The starting design is a 117-residue nanobody that sits against uracil phosphoribosyltransferase from Chaetoceros, touching it with all three of its binding loops, CDR1, CDR2 and CDR3. Every structure and outcome here is a model's prediction, plausible but untested by experiment.

Target sequence: MVSEHPILSHKISILRSSSTEPQSFRTVLRELTFHLGYEATSKLTTKPTPLTVPMGLDHVEATGATLAEKVALIPILRSGLGMVDSMLELVPKAAVHHIGMYRRDMMPVQYYNRLPRKCEADVAYILDPLIATSNTVMSVIGILKKWGVEKIHVVAVIASEEGITNLASTHPDVKITVGTIDKELTKDGNIFPGVGDAGDRLFGTPLIEDEEELMHPSKRRKSSADYTATK

Starting nanobody: QVQLVESGGGLVQPGGSLRLSCAASRSIRGFAFMGWYRQAPGKERESVASHVVGLPPDYADSVKGRFTISRDNAKNTVYLQMNSLKPEDTAVYYCTTVIERTEEMSWGQGTQVTVSS

Computed backbone of the complex, before any changes:
Amino acid sequence: MVSEHPILSHKISILRSSSTEPQSFRTVLRELTFHLGYEATSKLTTKPTPLTVPMGLDHVEATGATLAEKVALIPILRSGLGMVDSMLELVPKAAVHHIGMYRRDMMPVQYYNRLPRKCEADVAYILDPLIATSNTVMSVIGILKKWGVEKIHVVAVIASEEGITNLASTHPDVKITVGTIDKELTKDGNIFPGVGDAGDRLFGTPLIEDEEELMHPSKRRKSSADYTATK
Amino acid sequence: QVQLVESGGGLVQPGGSLRLSCAASRSIRGFAFMGWYRQAPGKERESVASHVVGLPPDYADSVKGRFTISRDNAKNTVYLQMNSLKPEDTAVYYCTTVIERTEEMSWGQGTQVTVSS
Repeated sequence: MVSEHPILSHKISILRSSSTEPQSFRTVLRELTFHLGYEATSKLTTKPTPLTVPMGLDHVEATGATLAEKVALIPILRSGLGMVDSMLELVPKAAVHHIGMYRRDMMPVQYYNRLPRKCEADVAYILDPLIATSNTVMSVIGILKKWGVEKIHVVAVIASEEGITNLASTHPDVKITVGTIDKELTKDGNIFPGVGDAGDRLFGTPLIEDEEELMHPSKRRKSSADYTATK
Repeated sequence: QVQLVESGGGLVQPGGSLRLSCAASRSIRGFAFMGWYRQAPGKERESVASHVVGLPPDYADSVKGRFTISRDNAKNTVYLQMNSLKPEDTAVYYCTTVIERTEEMSWGQGTQVTVSS
């Protein structure tokens, strides 16, 4: 499902802009995730719950509603961390299970996984702001299917056309909510135009242009922490 | 792309302490994960300590309470403080990181830690 809300388009453009600083990037990502989270959780169900309502000096008994499903949030490190707080505002009792993935000989491998051995969740929401080739998300889906969660839902801000197509054809049982689709990937497999590196933008860790040039002999400059280290 | 160089290993008596250092060739501020793994002879490489950005440090049960991972971003260096060392801690210790931009895990060459009387 691709969201069609004009506010999403507006805020996604804020994420794209190079003038958006990390604090604003985090704030806007949180706002986008809150909206997408409402859309992604729309098929959750409720069950009746007893409650009391204040009435004067007394209380009256009433029947309210509470979510029926046990929810797990699965942020993909690092950038998925930017989506967790909004999802917890929607589902405060959700468990959060972080997964970190890297590549070894072009194969995805997990570097961080603390899923409990027994799956008690009814639905898992995978949180990743950017879906490029979808290889990382597909690996996480495989992990969650082995873990035993019945329903899996992916929430992203931007997905590539290729990535969404691969994900939907490979895992037709997995629900997908995305803010927008970018048509192209770079040769390196990154979304184009995208937002740059979402993790770096969230955490204020851009590639520092001069680090590589500082290693050049004619331009070399020592710092007090000479890690040059380097080479 | 990232070079990692471990140092600080050596021979130590049981109950002793060592501090391992891992110097990176680039800024570590952008690394999602910094970790220490070890490999004893004839065994598979195992995680010892890890730090994921935004989360508290995590430790293998066998070293919890004895080892402490830390980092110094200004020096681009990660540390592993190892206290109350046991012969079972004898291994080659590797520093590692994951670079999100390339999704690649980088490894150092390793440093030998030997705990024996």

Numbering runs sequentially along each chain and follows no antibody scheme. In CDR1, A32 rests against target R78 and F33 against target Y111. In CDR2, V52, V53 and L55 cover target L77, R78, H98 and Y112, while D58 forms a salt bridge with target R114. In CDR3, V98 and M105 meet target Y102, and E100, R101 and E103 form salt bridges with target R78, D200 and R103, respectively.

Each step makes one swap in the baseline, the best design so far.

## Step 1: V98M

Binder V98, in CDR3, lies against target Y102 and Y111. What happens when it becomes a longer, more flexible methionine?

The modelled interface deteriorates, and V98 stays. The variant has no reliable pose, but the space beside the two tyrosines may suit a compact side chain.

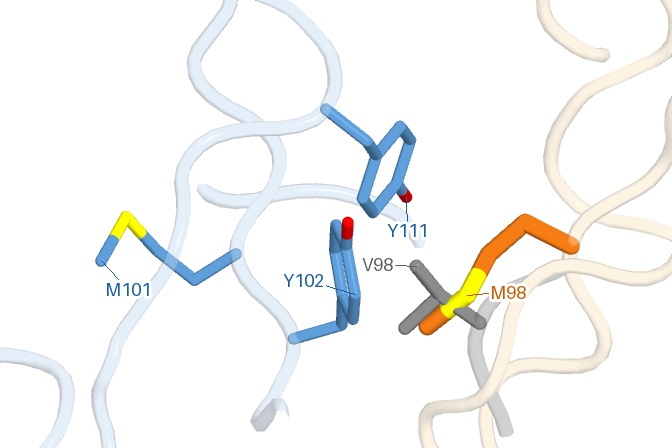
V98M beside target M101, Y102 and Y111, with the old side chain gray, the new one orange and target residues blue. Only one of the repeated predictions is pictured each time, with dashes for its possible hydrogen bonds; the discussion ignores those that don't recur across predictions.

## Step 2: E103K

In CDR3, binder E103 touches target R103, forming both a salt bridge and a hydrogen bond between backbones. How does reversing its charge with lysine play out?

Predicted binding is essentially unchanged, so the baseline keeps E103. Lysine retains only the backbone bond, and binder E100 loses its hydrogen bond to the backbone of target R78. The salt bridge to R103 appears dispensable.

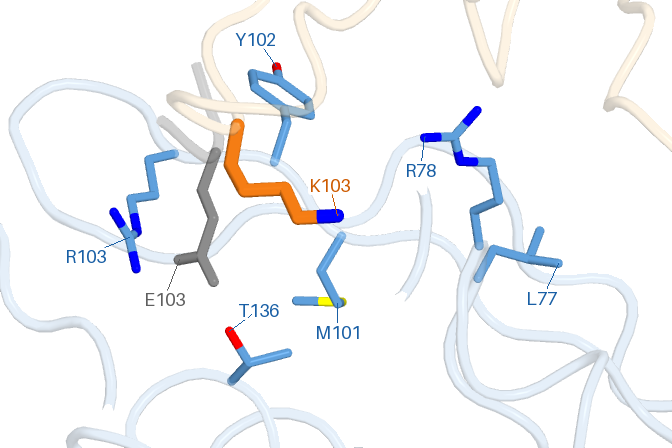
E103K among target L77, R78, Y102 and R103.

## Step 3: V53S

Binder V53, in CDR2, leans on target R78. What does a small, polar serine do here?

The swap is computed to be unfavorable and is dropped. The model cannot place this variant with confidence. Serine may offer too little nonpolar surface to the hydrocarbon stretch of the arginine.

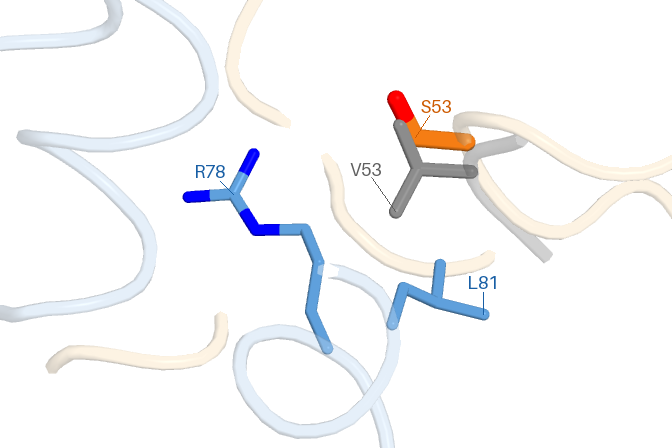
V53S next to target R78 and L81.

## Step 4: L55H

Binder L55, also in CDR2, contacts target H98 and Y112. How does histidine fare beside those rings?

It is predicted to diminish binding, and leucine remains. Its contacts are uncertain, though a flat, polar ring is plausibly a poor substitute for an aliphatic chain.

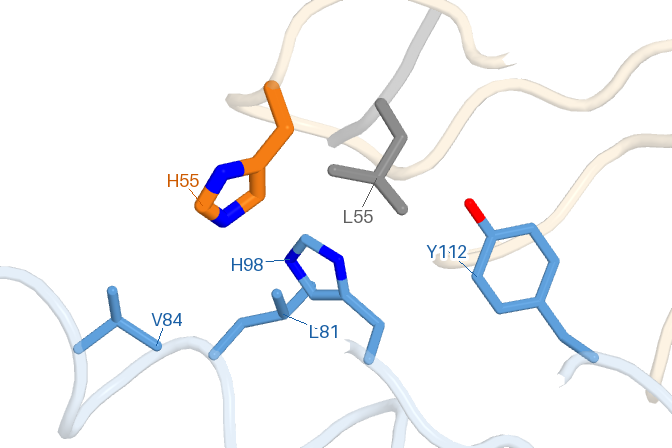
L55H with target L81, V84, H98 and Y112.

## Step 5: E103V

Binder E103 holds target R103 through both side chain and backbone. What follows if it becomes valine?

Predicted binding is reduced, and the swap is set aside. No dependable pose emerges. Since lysine is tolerated, loss of the negative charge is an unlikely explanation. The position may prefer a long, polar side chain to a short, branched one.

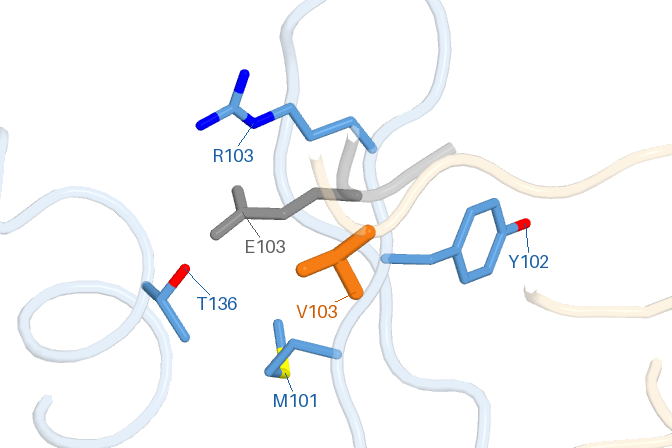
E103V near target M101, Y102, R103 and T136.

## Step 6: F33T

In CDR1, binder F33 rests on target Y111. What comes of trading its ring for threonine?

The trade is predicted to be deleterious, so the baseline stands. With the variant's placement unresolved, either the smaller size or the new hydroxyl could be responsible.

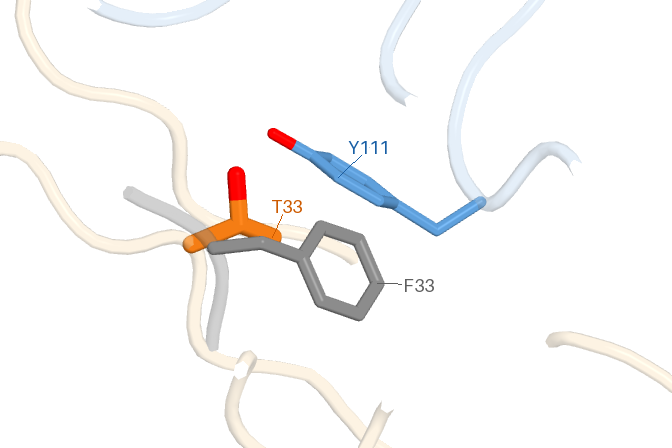
F33T beside target Y111, with the variant laid onto the earlier design's pose.

## Step 7: L55I

Binder L55 meets target H98 and Y112. How does its isomer, isoleucine, compare?

The swap is predicted to be neutral and is not carried forward. I55 touches target L77, L81 and H98, giving up Y112, while binder V53 gains contact with target F203. A similarly sized aliphatic residue seems to find different contacts of about equal worth.

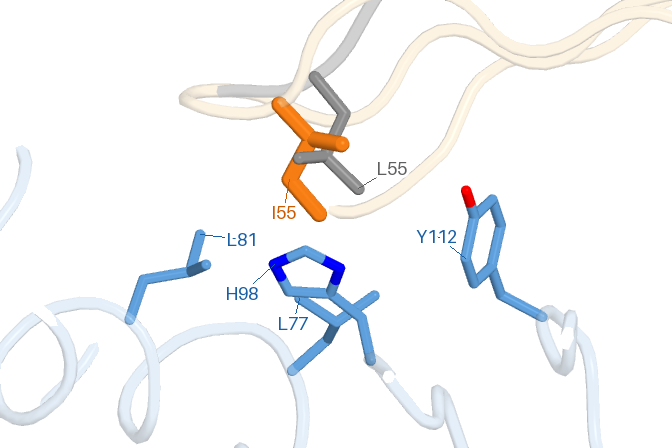
L55I among target L77, L81, H98 and Y112.

## Step 8: L55F

With binder L55 still against target H98 and Y112, what is the effect of phenylalanine?

The modelled interface deteriorates, and L55 is kept. There is no trustworthy pose to inspect, but hydrophobicity alone appears insufficient. The ring may be too wide or rigid for a site that accepts leucine and isoleucine.

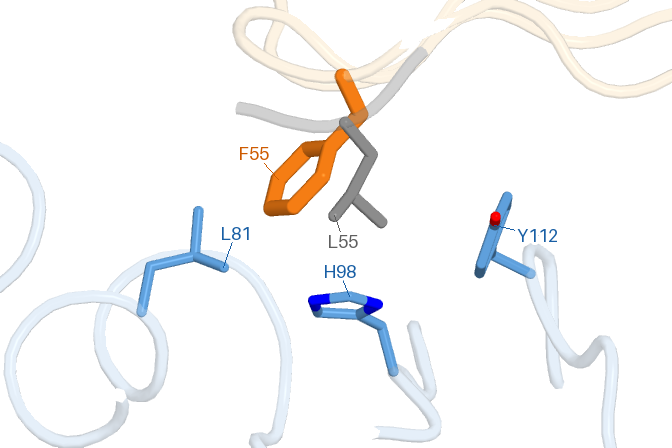
L55F alongside target L81, H98 and Y112.

## Step 9: A32F

Binder A32, in CDR1, touches target R78. What happens when its methyl group gives way to the side chain of phenylalanine?

Predicted binding is improved, and A32F enters the baseline. F32 reaches target L77 and L81 as well as R78, probably covering a nonpolar patch that alanine leaves open.

The pose also shifts. Binder S50 gains a hydrogen bond to the backbone of target Y111, and binder P56 bonds through its backbone to target Y112 and touches R114. Binder V53 leaves target R78, E100 loses its bond to that residue's backbone, and D58 loses its salt bridge to target R114. The gain may reflect this whole rearrangement.

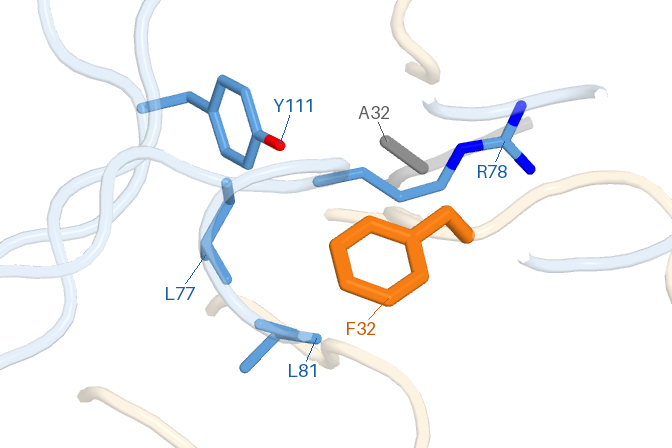
A32F with target L77, R78, L81 and Y111.

## Step 10: F32L

Binder F32 now lies against target L77, R78 and L81. How does leucine, smaller but still nonpolar, perform?

It is predicted to diminish binding sharply, so F32 stays. The model settles on no clear pose. The patch may need the reach and broad face of a ring.

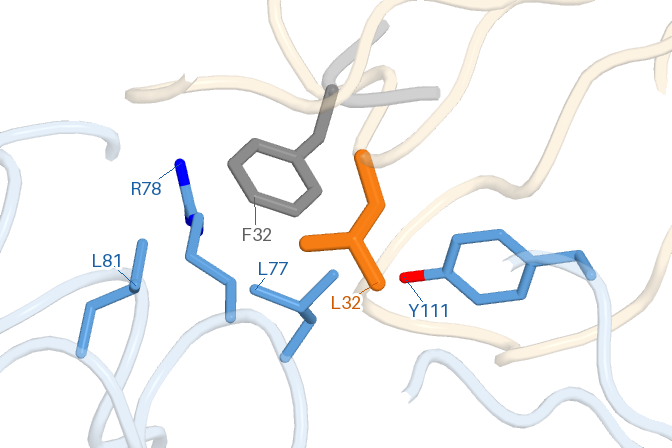
F32L beside target L77, R78, L81 and Y111.

## Step 11: F32Y

Tyrosine keeps the ring that binder F32 sets against target L77, R78 and L81, and adds a hydroxyl. What difference does that make?

The swap is computed to be strongly unfavorable and is discarded. Its contacts cannot be assigned reliably, but the hydroxyl might crowd the leucines or be buried without a hydrogen-bond partner.

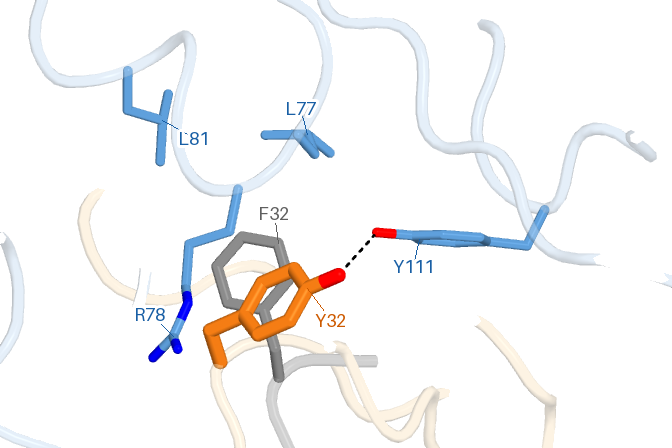
F32Y near target L77, R78, L81 and Y111.

## Step 12: P56T

In CDR2, binder P56 touches target R114 and hydrogen-bonds through its backbone to target Y112. What does threonine bring?

Predicted binding is reduced, and proline is retained. The resulting pose is uncertain. Proline restricts backbone motion, so it may hold the loop in a shape that presents these contacts.

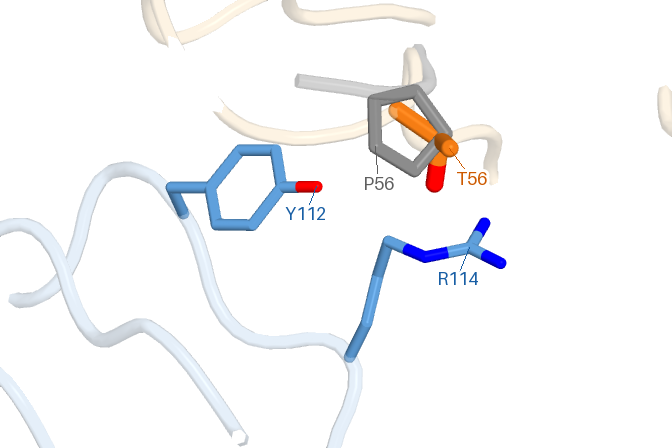
P56T by target Y112 and R114, with the variant laid onto the earlier design's pose.

## Step 13: E103K

Binder E103 still lies against target R103, with its salt bridge and backbone bond. How does lysine fare in a baseline containing F32?

The modelled interface improves greatly, and E103K is carried forward. K103 keeps the backbone bond but gives up the other contacts with R103, and binder E100 loses its salt bridge to target R78.

These losses do not explain the gain. The same swap is neutral in step 2, so the pose adopted with F32 may suit lysine better. A swap's value can depend on the design around it.

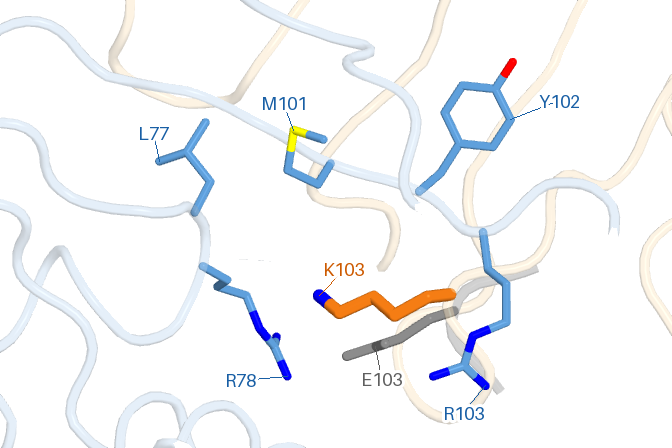
E103K among target L77, R78, Y102 and R103, with the old binder laid onto the new pose.

## Step 14: E104W

Binder E104, in CDR3, only grazes target R103. What results from putting a bulky tryptophan there?

The swap is predicted to be deleterious, and E104 remains. W104 merely brushes target R103 and M106, although binder K103 gains contact with target Y102 and R103. Leaving a large hydrophobic ring with so little to cover may outweigh those additions.

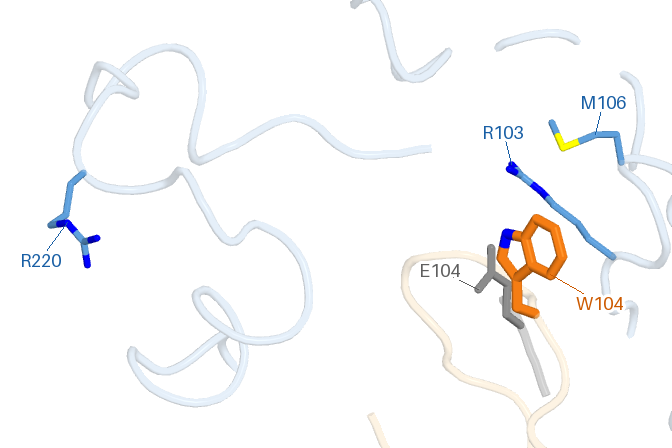
E104W near target R103, M106 and R220.

## Step 15: F33V

Binder F33 continues to rest on target Y111. What comes of trading its ring for valine?

This is predicted to boost binding, and F33V joins the baseline. V33 still contacts Y111, so the contacts alone do not account for the gain. A compact nonpolar residue may fit better beside F32. The similarly sized threonine of step 6 might suffer from its polarity, but it is tested before A32F and E103K, which clouds the comparison.

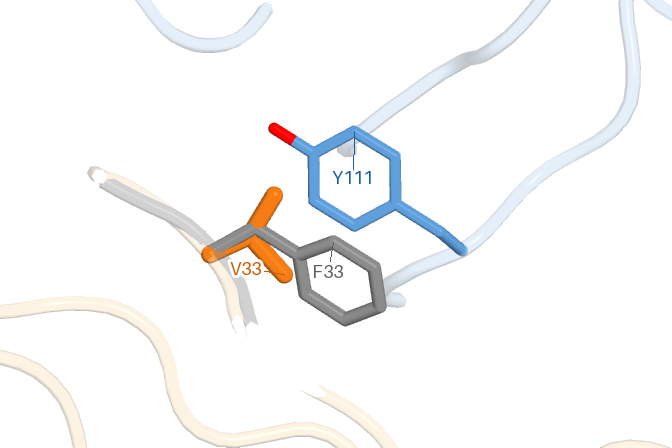
F33V next to target Y111.

## Step 16: S50D

Binder S50, in CDR2, hydrogen-bonds to the backbone of target Y111. How does the interface respond to aspartate?

Predicted binding is greatly reduced, so serine stays. No convincing pose is found. Aspartate normally cannot donate a hydrogen bond as the serine hydroxyl can, and burying its charge against the target backbone could be costly.

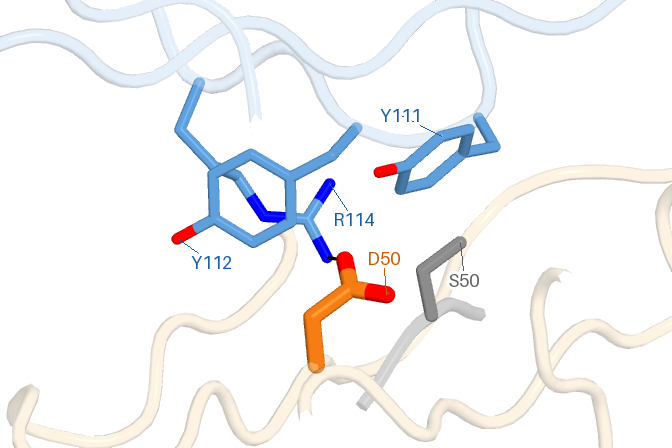
S50D with target Y111, Y112 and R114.

## Step 17: L55R

In the current pose, binder L55 contacts target L77, H98 and Y112. What happens with a long, positively charged arginine?

The modelled interface deteriorates severely, and L55 is kept. The variant cannot be positioned reliably. Its length and charge probably both conflict with a site that has accepted only medium-sized aliphatic residues.

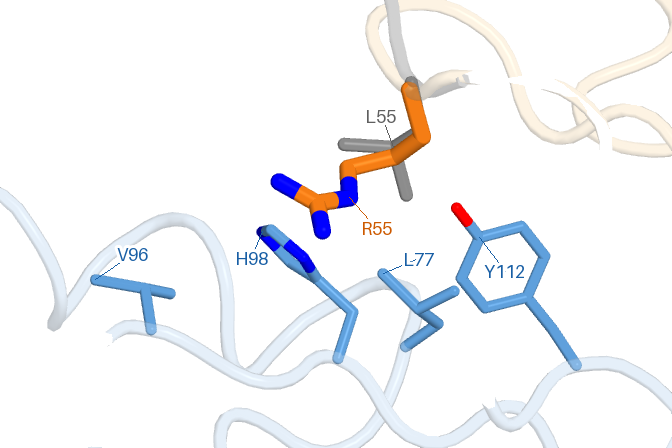
L55R near target L77, V96, H98 and Y112, with the variant laid onto the earlier design's pose.

## What this target wants

The best design carries A32F, F33V and E103K. Its interface is modelled with confidence, and its predicted binding is greatly improved over the start.

Final nanobody: QVQLVESGGGLVQPGGSLRLSCAASRSIRGFFVMGWYRQAPGKERESVASHVVGLPPDYADSVKGRFTISRDNAKNTVYLQMNSLKPEDTAVYYCTTVIERTKEMSWGQGTQVTVSS

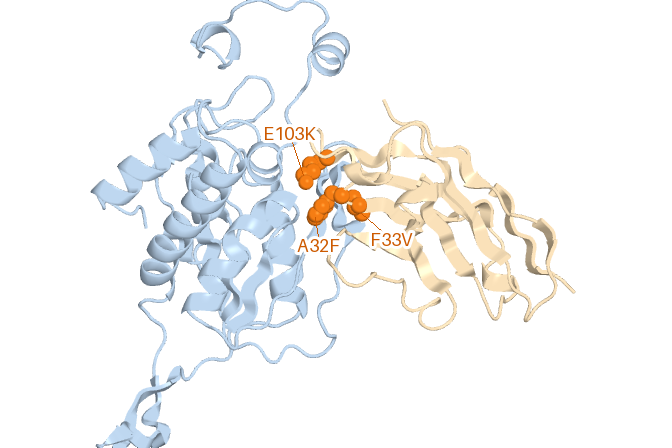
The whole final complex, with the target pale blue, the binder pale orange and side chains that differ from the start as orange spheres.

The predictions favor a closely fitted nonpolar core. On the binder, that means phenylalanine at 32 against target L77, R78 and L81, valine at 33 against target Y111, and leucine at 55 against target L77, H98 and Y112. Isoleucine at 55 is comparable in the starting design. Binder V98 covers target Y102 and Y111, and binder V52 and M105, neither of them varied, extend the core.

Around it, they favor hydrogen bonds involving the backbone: binder S50 with target Y111, P56 with target Y112, and P57 and D58 with target R114 and N113. With F32 present, lysine is preferred at binder position 103, where in the final model it bonds to the backbones of target R103 and L77. Salt bridges join binder R101 to target D200 and E211, and framework D61 to target R117, though no swap tests their worth.

The predictions weigh most heavily against leucine or tyrosine at binder position 32, aspartate at 50 and arginine at 55. They also disfavor rings at 55, threonine at 56, methionine at 98 and tryptophan at 104, as well as threonine at 33, serine at 53 and valine at 103 in the starting pose. Overall, they favor side chains matched in shape and polarity to their sites over simply adding bulk or preserving every salt bridge.